# Mutating an antibody Fv against an archaeal OB-fold protein

The target was a nucleic acid binding OB-fold protein (tRNA/helicase-type) from Desulfurococcales, possibly a single domain of it.

Target sequence: MSSKKVLFEGVIVGFESPPGYSDPALFIQGSINNETASFYLLIPREKHNEYMRLGVGQMISGRGVIVSTEPLIIKLIGDEE

Starting Fv, numbered sequentially along each chain: VH: QVQLVQSGAEVKKPGSSVKVSCKASGYTISGSSLHWVRQAPGQGLEWIGYILKGWGSLEYNQKFKDKATITADESTNTAYMELSSLRSEDTAVYYCARLFHGRDYWGQGTLVTVSS VL: DIQMTQSPSTLSASVGDRVTITCSASSSIKIIHWYQQKPGKAPKLLIYTTNNLESGVPARFSGSGSGTEFTLTISSLQPDDFATYYCHQYSSYPSTFGQGTKVEVK

A model of the two together, with the target as the first chain:
């Protein structure tokens, strides 16, 4: 269900479109709720300029919603509820 | 399997321009950032810039912003870098690369020689 | 811009030697990457995110460091390891490389 909010952190290892998506996402190696994971992080289009300046190898953390489990895809959300 | 195949070596006169191609296979170039790096003879590596076509994003090293123009053609899955107003110090091997930690992929390099 | 400075610029070594190459950043960064390059070839990623071996890289290679000081170590130099090594940062644009360290036969 899309109600699964998570905390993520990790290193940006690249930019890559997930299967079935045309837009690039960040690919992260790190953790979701303190469990080791590799995942795609979808960035909302209005935030692309903010996130495009992040380099491969930079650390990132935040909140997201699980939108797929195979492959693991997280959609970035803000701090509001 | 990801591969990046670049166009062949070029010999150019000062003041001319050159366009180096980088054809990708095994992935869609609009979905990943693609970087350009140069290496002058006997010298180290210099990052030129990248394109992330799917976000409409470009970033250049300030040193090269008036020298290089990076583009991509999604229909042929090919990235390009054009160097303008060539001078002898632009002589170098130019690499394209998909920098993805755990699975970097580099083109074979394109030697551009600028001589009168 | 973050300047990456490698030491030494050239290192003469014999097979079996322990080799240490250092990379200093002009300001604090969290991670760096190490590349190996042989003449006429594209760079090859050895170590990413400071201390992770790329697939297929022998265990004699290791990396460490934080802040402004990072090291690449080859525990027992092999004939295949004579090459030039570069450190590289992607965390701040422009992305920058160290000037290189040539490891050559003594």
């Amino acid at each position: 269900m899309s109600s699964k909010k998570v905390l993520f952190e990790g290193v940006i290892v690249g930019f890559e479109s997930p299967p079935g998506y045309s837009d690039p996402a960040l690919f992260i190696q790190g953790s979701i709720n303190n469990e080791t994971a590799s995942f795609y992080l979808l960035i909302p289009r209005e935030k692309h300029n903010e996130y495009m300046r992040l380099g491969v190898g930079q650390m990132i953390s935040g909140r997201g919603v699980i939108v797929s489990t195979e492959p693991l895809i997280i959609k970035l959300i803000g701090d509001e509820e | 399997q990801v591969q990046l195949v670049q166009s062949g070596a070029e010999v150019k006169k000062p003041g001319s321009s050159v366009k180096v191609s980088c054809k990708a296979s095994g992935y869609t170039i609009s979905g990943s950032s693609l970087h350009w790096v140069r290496q002058a003879p006997g010298q180290g590596l210099e990052w030129i810039g990248y394109i992330l076509k799917g976000w409409g994003s470009l970033e250049y090293n300030q040193k090269f912003k008036d020298k290089a123009t990076i583009t991509a053609d999604e229909s042929t899955n090919t990235a390009y870098m054009e160097l303008s107003s060539l001078r002898s110090e632009d002589t170098a091997v130019y690499y394209c690369a998909r920098l993805f930690h755990g699975r970097d992929y580099w083109g074979q390099g394109t030697l551009v020689t600028v001589s009168s | 811009d973050i300047q990456m400075t490698q030491s030494p610029s050239t290192l003469s070594a014999s097979v079996g030697d322990r080799v240490t190459i250092t990379c200093s950043a002009s300001s604090s960064i969290k991670i760096i990457h190490w590349y190996q390059q042989k003449p006429g070839k594209a760079p090859k990623l050895l170590i990413y995110t400071t201390n992770n071996l790329e697939s297929g890289v022998p265990a004699r290679f290791s990396g460490s460091g934080s802040g402004t000081e990072f090291t690449l170590t080859i525990s027992s130099l092999q004939p295949d390891d004579f090459a030039t090594y570069y450190c590289h940062q992607y965390s701040s644009y422009p992305s920058t490389f160290g000037q290189g360290t040539k490891v050559e036969v003594k």

All structures and outcomes here were computed predictions, not laboratory measurements.

## Heavy S33L, W55Y and F100L

The first variant changed three heavy-chain loops. Heavy S33 only grazed target F15, while heavy F100 lay against target G14, E16 and F27. Heavy W55 packed against target F15, P24, I43, H48, Y51 and M52 and hydrogen-bonded to the P24 backbone.

When the three mutations were introduced, predicted binding was greatly weakened, and the starting sequence remained the parent. The variant could not be placed reliably on the target. Shrinking two aromatic residues may have removed too much packing, but no single mutation could be blamed.

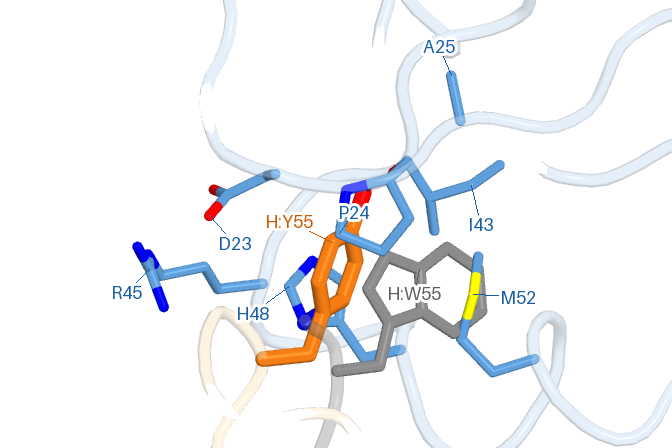
Heavy W55Y near target P24, I43, H48 and M52, with the old side chain in gray, the new one in orange and target residues in blue. The close-ups each come from a single predicted structure, whose polar contacts are dashed; the discussion ignores those that don't recur across predictions.

## Heavy G54A

Heavy G54, next to W55 in CDR-H2, just brushed target P24. Alanine was evaluated here, and the prediction was strongly unfavorable, so it was dropped.

No dependable binding pose emerged. Glycine fits tight spaces and allows backbone angles that other residues resist, so even a methyl group may have disturbed the loop.

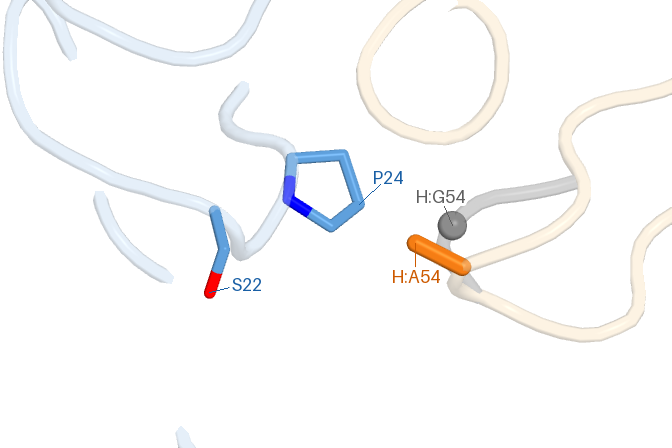
Heavy G54A beside target S22 and P24.

## Heavy F100M

Heavy F100, in CDR-H3, covered target G14, E16 and F27. Next to the parent sequence, the methionine variant was predicted to bind about equally well, and phenylalanine stayed.

Methionine reached the same residues, although light Y93 lost contact with target G55. A flexible hydrophobic side chain apparently served this patch about as well as a ring.

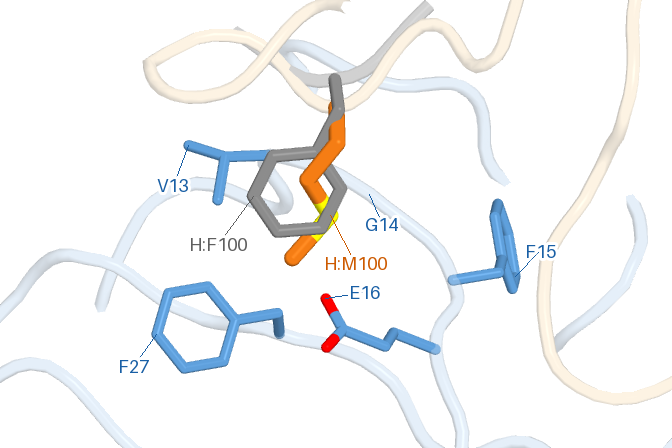
Heavy F100M with target G14, E16 and F27.

## Heavy L58T with light K30R and Y90R

Heavy L58 had no consistent target contact, light K30 rested on target M59, and light Y90 rested on target V56. Together, the mutations seemed to help predicted binding, and this variant became the parent sequence.

Heavy T58 skimmed target M52, and light R30 still met M59. Light R90 kept the packing on V56 and added a backbone-to-backbone hydrogen bond with it. A closer fit along this target loop may have helped, but the mutations were not tested separately.

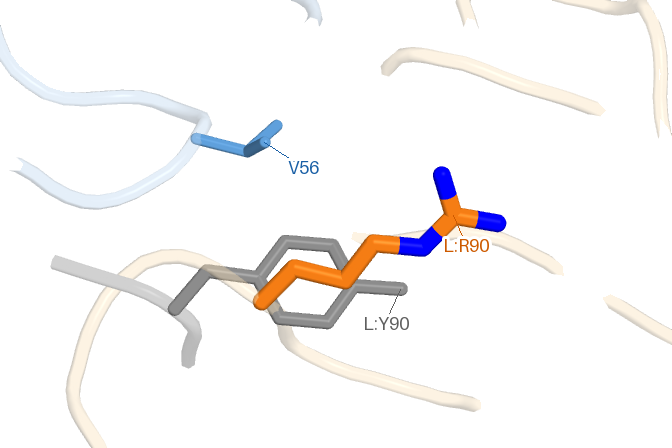
Light Y90R beside target V56.

## Heavy S57E

Heavy S57, in CDR-H2, sat against target M52. With glutamate there, predicted affinity was lowered, and serine was retained.

Glutamate still touched M52 but gained no salt bridge to the neighboring target R53. A carboxylate beside a hydrophobic residue may have given up water without finding a partner.

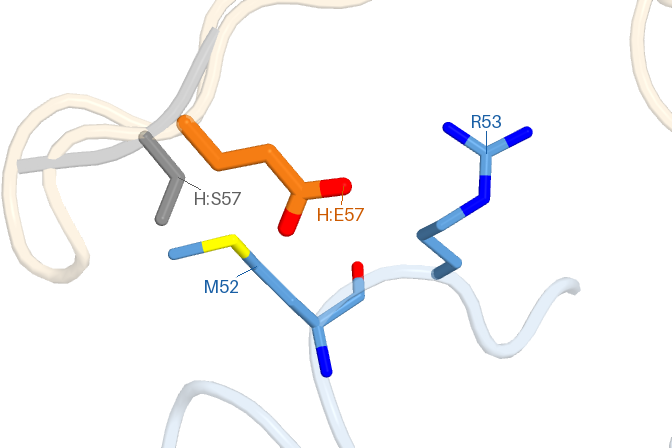
Heavy S57E near target M52 and R53.

## Heavy L52I with light I31Q and R90G

Heavy L52 packed against target F15 and P24, and light I31 against target G57. Light R90 held target V56 through packing and a backbone hydrogen bond. When these mutations entered the parent sequence, predicted binding was weakened, and none was kept.

Heavy I52 met target M52 instead of F15 and P24, while light Q31 touched target V11 as well as G57. Light G90 lost the packing but kept the backbone bond, which evidently did not require arginine. Heavy S32, Y50 and W55 lost hydrogen bonds to the target backbone, although heavy S32 and G54 gained others with target E16 and R45. The heavy chain probably sat less well, for reasons that could not be assigned to one mutation.

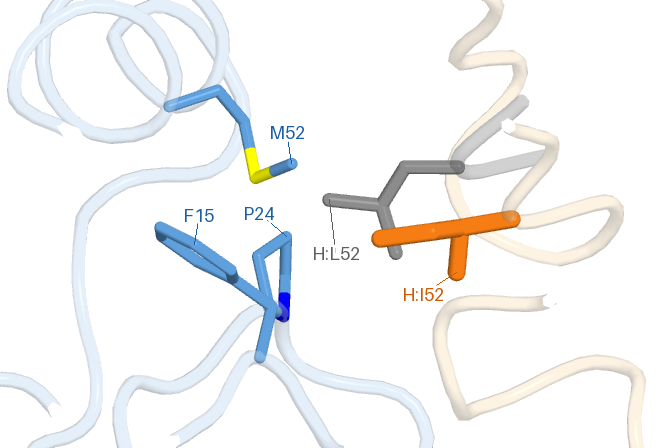
Heavy L52I among target F15, P24 and M52.

## Heavy W55Y and F100L with light R90Y

Heavy W55 lay among target F15, P24 and their hydrophobic neighbors, heavy F100 covered target G14 to E16 and F27, and light R90 held target V56. The combination was evaluated, and the prediction was strongly unfavorable, leaving the parent sequence unchanged.

The placement of the Fv was again uncertain. This variant shared W55Y and F100L with the first, which cast suspicion on that pair without separating them.

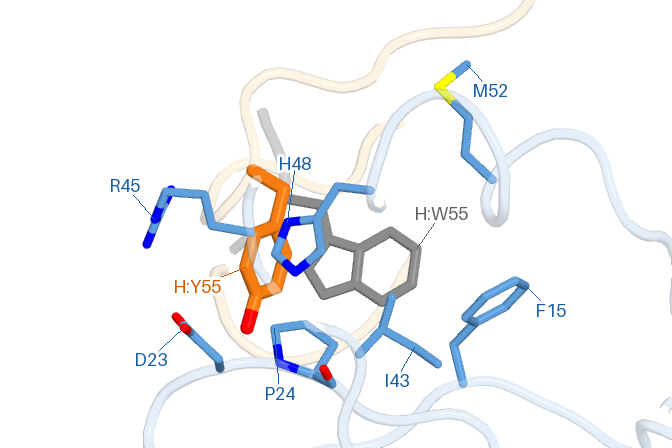
Heavy W55Y, with the variant laid onto the earlier design's pose, near target F15, P24, I43, H48 and M52.

## Heavy S32I and R98Q

Heavy S32 hydrogen-bonded to the backbone of target F15, and heavy R98 formed a salt bridge with target E16. Next to the parent sequence, this variant was predicted to bind worse and was set aside.

Isoleucine, having no hydroxyl, merely brushed F15 and P24, and glutamine found no regular partner. Either lost polar interaction could have explained the decline.

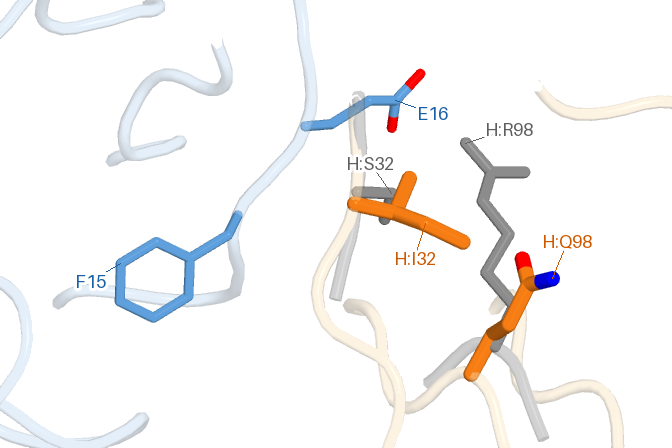
Heavy S32I and R98Q with target F15 and E16.

## Heavy G54A in the updated parent sequence

Heavy G54 now lightly touched target D23 and P24. Alanine seemed to hurt predicted binding severely, and glycine stayed.

Once more, no trustworthy pose was found. The same result in two backgrounds suggested a local need for glycine.

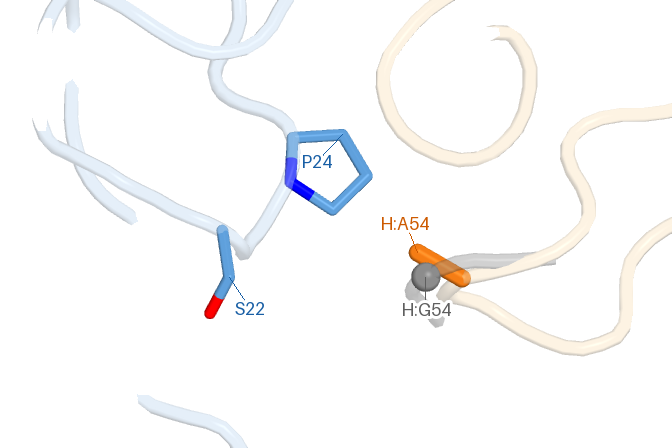
Heavy G54A next to target S22 and P24.

## Heavy G54F and R98Q

This variant replaced heavy G54, at the edge of target D23 and P24, and heavy R98, the partner of target E16. Predicted affinity was sharply lowered, and both mutations were discarded.

Phenylalanine packed against target D23, P24 and R45, but heavy W55 lost its bond to P24 and its contact with target H48. Heavy Y50 lost its bond to target M52, and the R98 salt bridge was gone. The new ring may have gained its contacts by displacing the tryptophan, though R98Q could also have contributed.

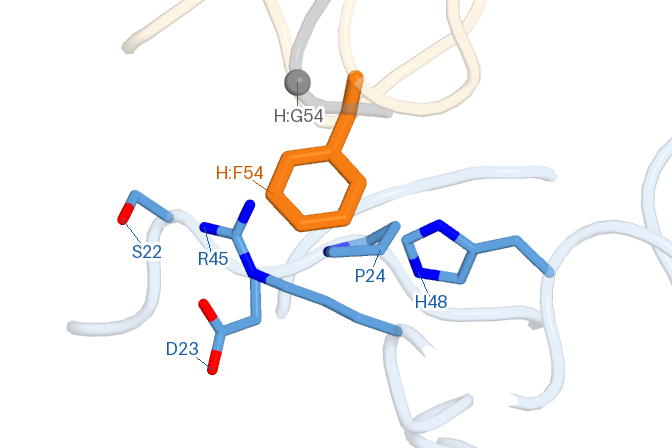
Heavy G54F with target D23, P24, R45 and H48.

## Heavy Y50N

Heavy Y50 hydrogen-bonded to the backbone of target M52. When asparagine was introduced, predicted binding improved, and the variant became the parent sequence.

Asparagine made no lasting target contact, so the contacts did not explain the gain. A smaller residue may have let its neighbors settle, but that remained a guess.

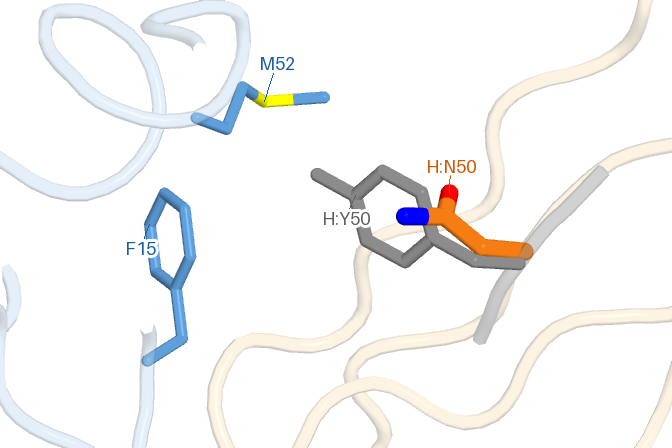
Heavy Y50N near target F15 and M52.

## Heavy W55Y

Heavy W55 still packed against target F15, P24, I43, H48, Y51 and M52. Tyrosine was evaluated on its own, and the prediction was strongly unfavorable, so tryptophan stayed.

Tyrosine kept the P24 backbone bond and touched target L26, but no longer reached I43 or Y51. The larger indole ring probably filled this hydrophobic site more completely. W55Y may therefore have been enough to explain both earlier variants that carried it.

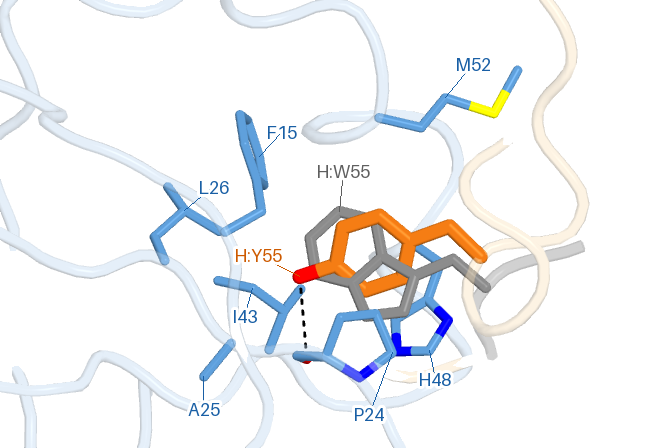
Heavy W55Y among target F15, P24, L26, I43, H48 and M52.

## Heavy S32R

Heavy S32, in CDR-H1, bonded to the backbone of target F15. Next to the parent sequence, the arginine variant was predicted to bind far worse and was not kept.

Arginine formed a salt bridge with target E16 and a hydrogen bond to the target S17 backbone. However, heavy L52 left F15 and P24, and heavy W55 lost its P24 bond while picking up target E16, S17 and A25. The long side chain apparently shifted CDR-H2. Together with the isoleucine variant, this suggested that a small polar residue fitted best.

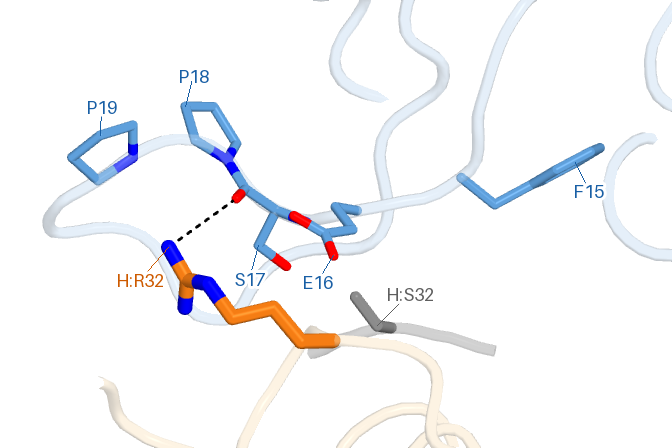
Heavy S32R beside target F15, E16 and S17.

## Heavy G54D and S57G

Heavy G54 grazed target D23, P24, R45 and H48, while heavy S57 rested on target M52. The two mutations seemed to hurt predicted binding greatly, and the parent sequence stood.

Aspartate only skimmed target S17, S22 and P24, and glycine barely reached M52. Heavy L52 and W55 lost, respectively, their packing and hydrogen bond with P24, and heavy F100 left target F15. The result matched the other replacements of G54, although S57G may have added to the loss.

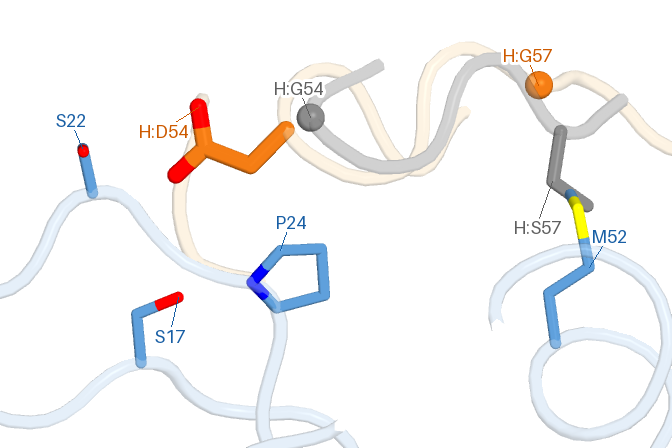
Heavy G54D and S57G with target S17, S22, P24 and M52.

## Light Y93H

Light Y93, in CDR-L3, now lay against target R53. With histidine, predicted affinity was lowered, and tyrosine was retained.

Histidine scarcely reached R53. Light R30 also lost a hydrogen bond to the target G57 backbone and heavy H101 left target F27, while heavy L52 and E59 gained contact with target M52. The larger tyrosine ring probably gave the arginine a better surface to lie on.

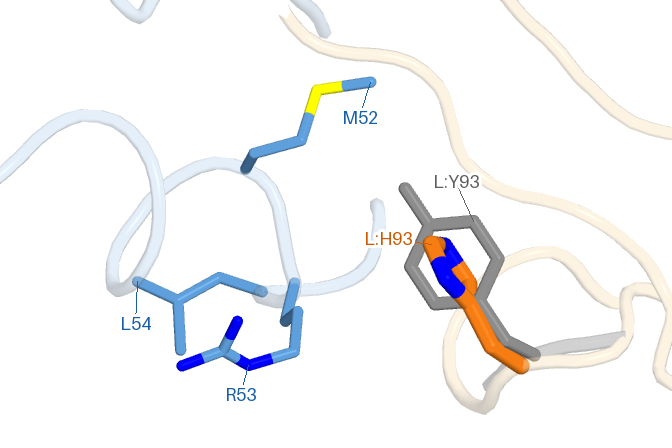
Light Y93H near target M52, R53 and L54.

## Heavy S30R and T58I

Heavy S30 just touched target P24, and heavy T58 had no stable contact. When both mutations were introduced, predicted binding improved, and they were carried forward.

Heavy R30 packed against target S22 and formed a salt bridge with target D23, despite lying near the positive target R45. Heavy I58 made no consistent contact. The salt bridge was a plausible source of the gain, but an indirect effect of T58I could not be excluded.

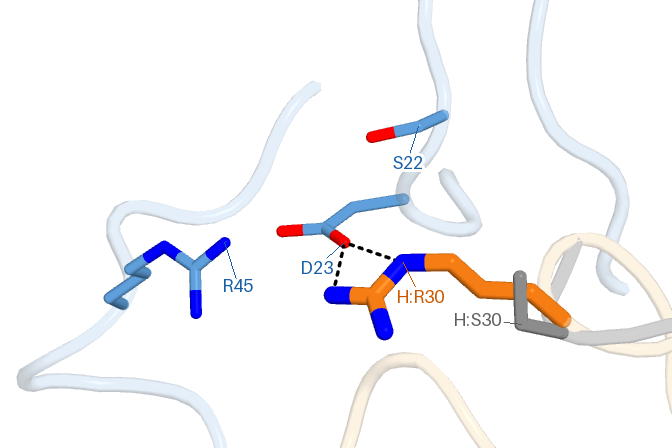
Heavy S30R with target S22, D23 and R45.

## Heavy R30L and L52M

Heavy R30 engaged target S22 and D23, and heavy L52 packed against target F15 and P24. The double mutation was evaluated, and the prediction was unfavorable, so it was dropped.

Leucine kept S22 but could not pair with D23, and methionine kept F15 but lost P24. Heavy S32 also lost its F15 bond, although heavy G31 gained backbone bonds with target S17 and S22. The lost charge pair, poorer packing or both may have been responsible.

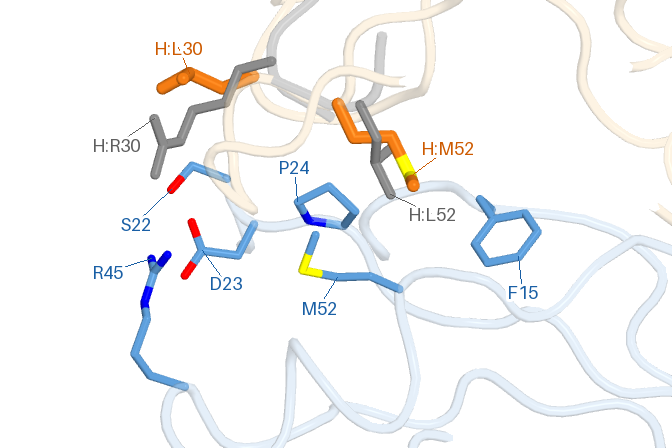
Heavy R30L and L52M with target F15, S22, D23 and P24.

## The final design

The best design carried heavy S30R, Y50N and L58I with light K30R and Y90R. It was predicted to bind far better than the starting Fv, with a confidently modelled interface.

Final sequence: VH: QVQLVQSGAEVKKPGSSVKVSCKASGYTIRGSSLHWVRQAPGQGLEWIGNILKGWGSIEYNQKFKDKATITADESTNTAYMELSSLRSEDTAVYYCARLFHGRDYWGQGTLVTVSS VL: DIQMTQSPSTLSASVGDRVTITCSASSSIRIIHWYQQKPGKAPKLLIYTTNNLESGVPARFSGSGSGTEFTLTISSLQPDDFATYYCHQRSSYPSTFGQGTKVEVK

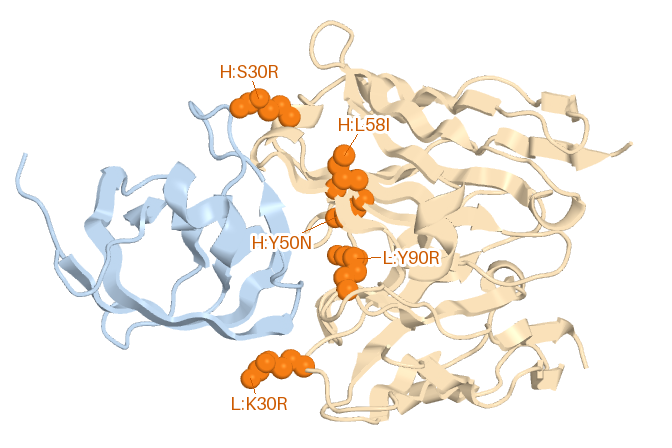
The final complex, with the target in pale blue, the binder in pale orange and side chains that differ from the start as orange spheres.

## What this target wants from a binder

Above all, the predictions favored tryptophan at heavy 55, filling the site formed by target F15, P24, L26, I43, H48, Y51 and M52, with glycine beside it at heavy 54. They preferred serine at heavy 32 for the target F15 backbone, serine over glutamate at heavy 57, and asparagine over tyrosine at heavy 50. Leucine appeared to suit heavy 52, though it was only changed in combinations. Heavy 100 accepted phenylalanine or methionine.

Around this core, the favored design paired heavy R30 with target D23, heavy R98 and R103 with target E16, and heavy E59 with target R53, which also lay against light Y93. Light R30, I31, R90 and S91 held target V56 to M59 through packing and hydrogen bonds to the backbone. Most of these contacts were never tested individually.

The predictions argued against shrinking heavy W55 or light Y93, adding a side chain at heavy 54, enlarging heavy 32, or placing an unpaired charge against target M52. New contacts did not compensate in variants that loosened the hold of CDR-H2 on target F15 and P24.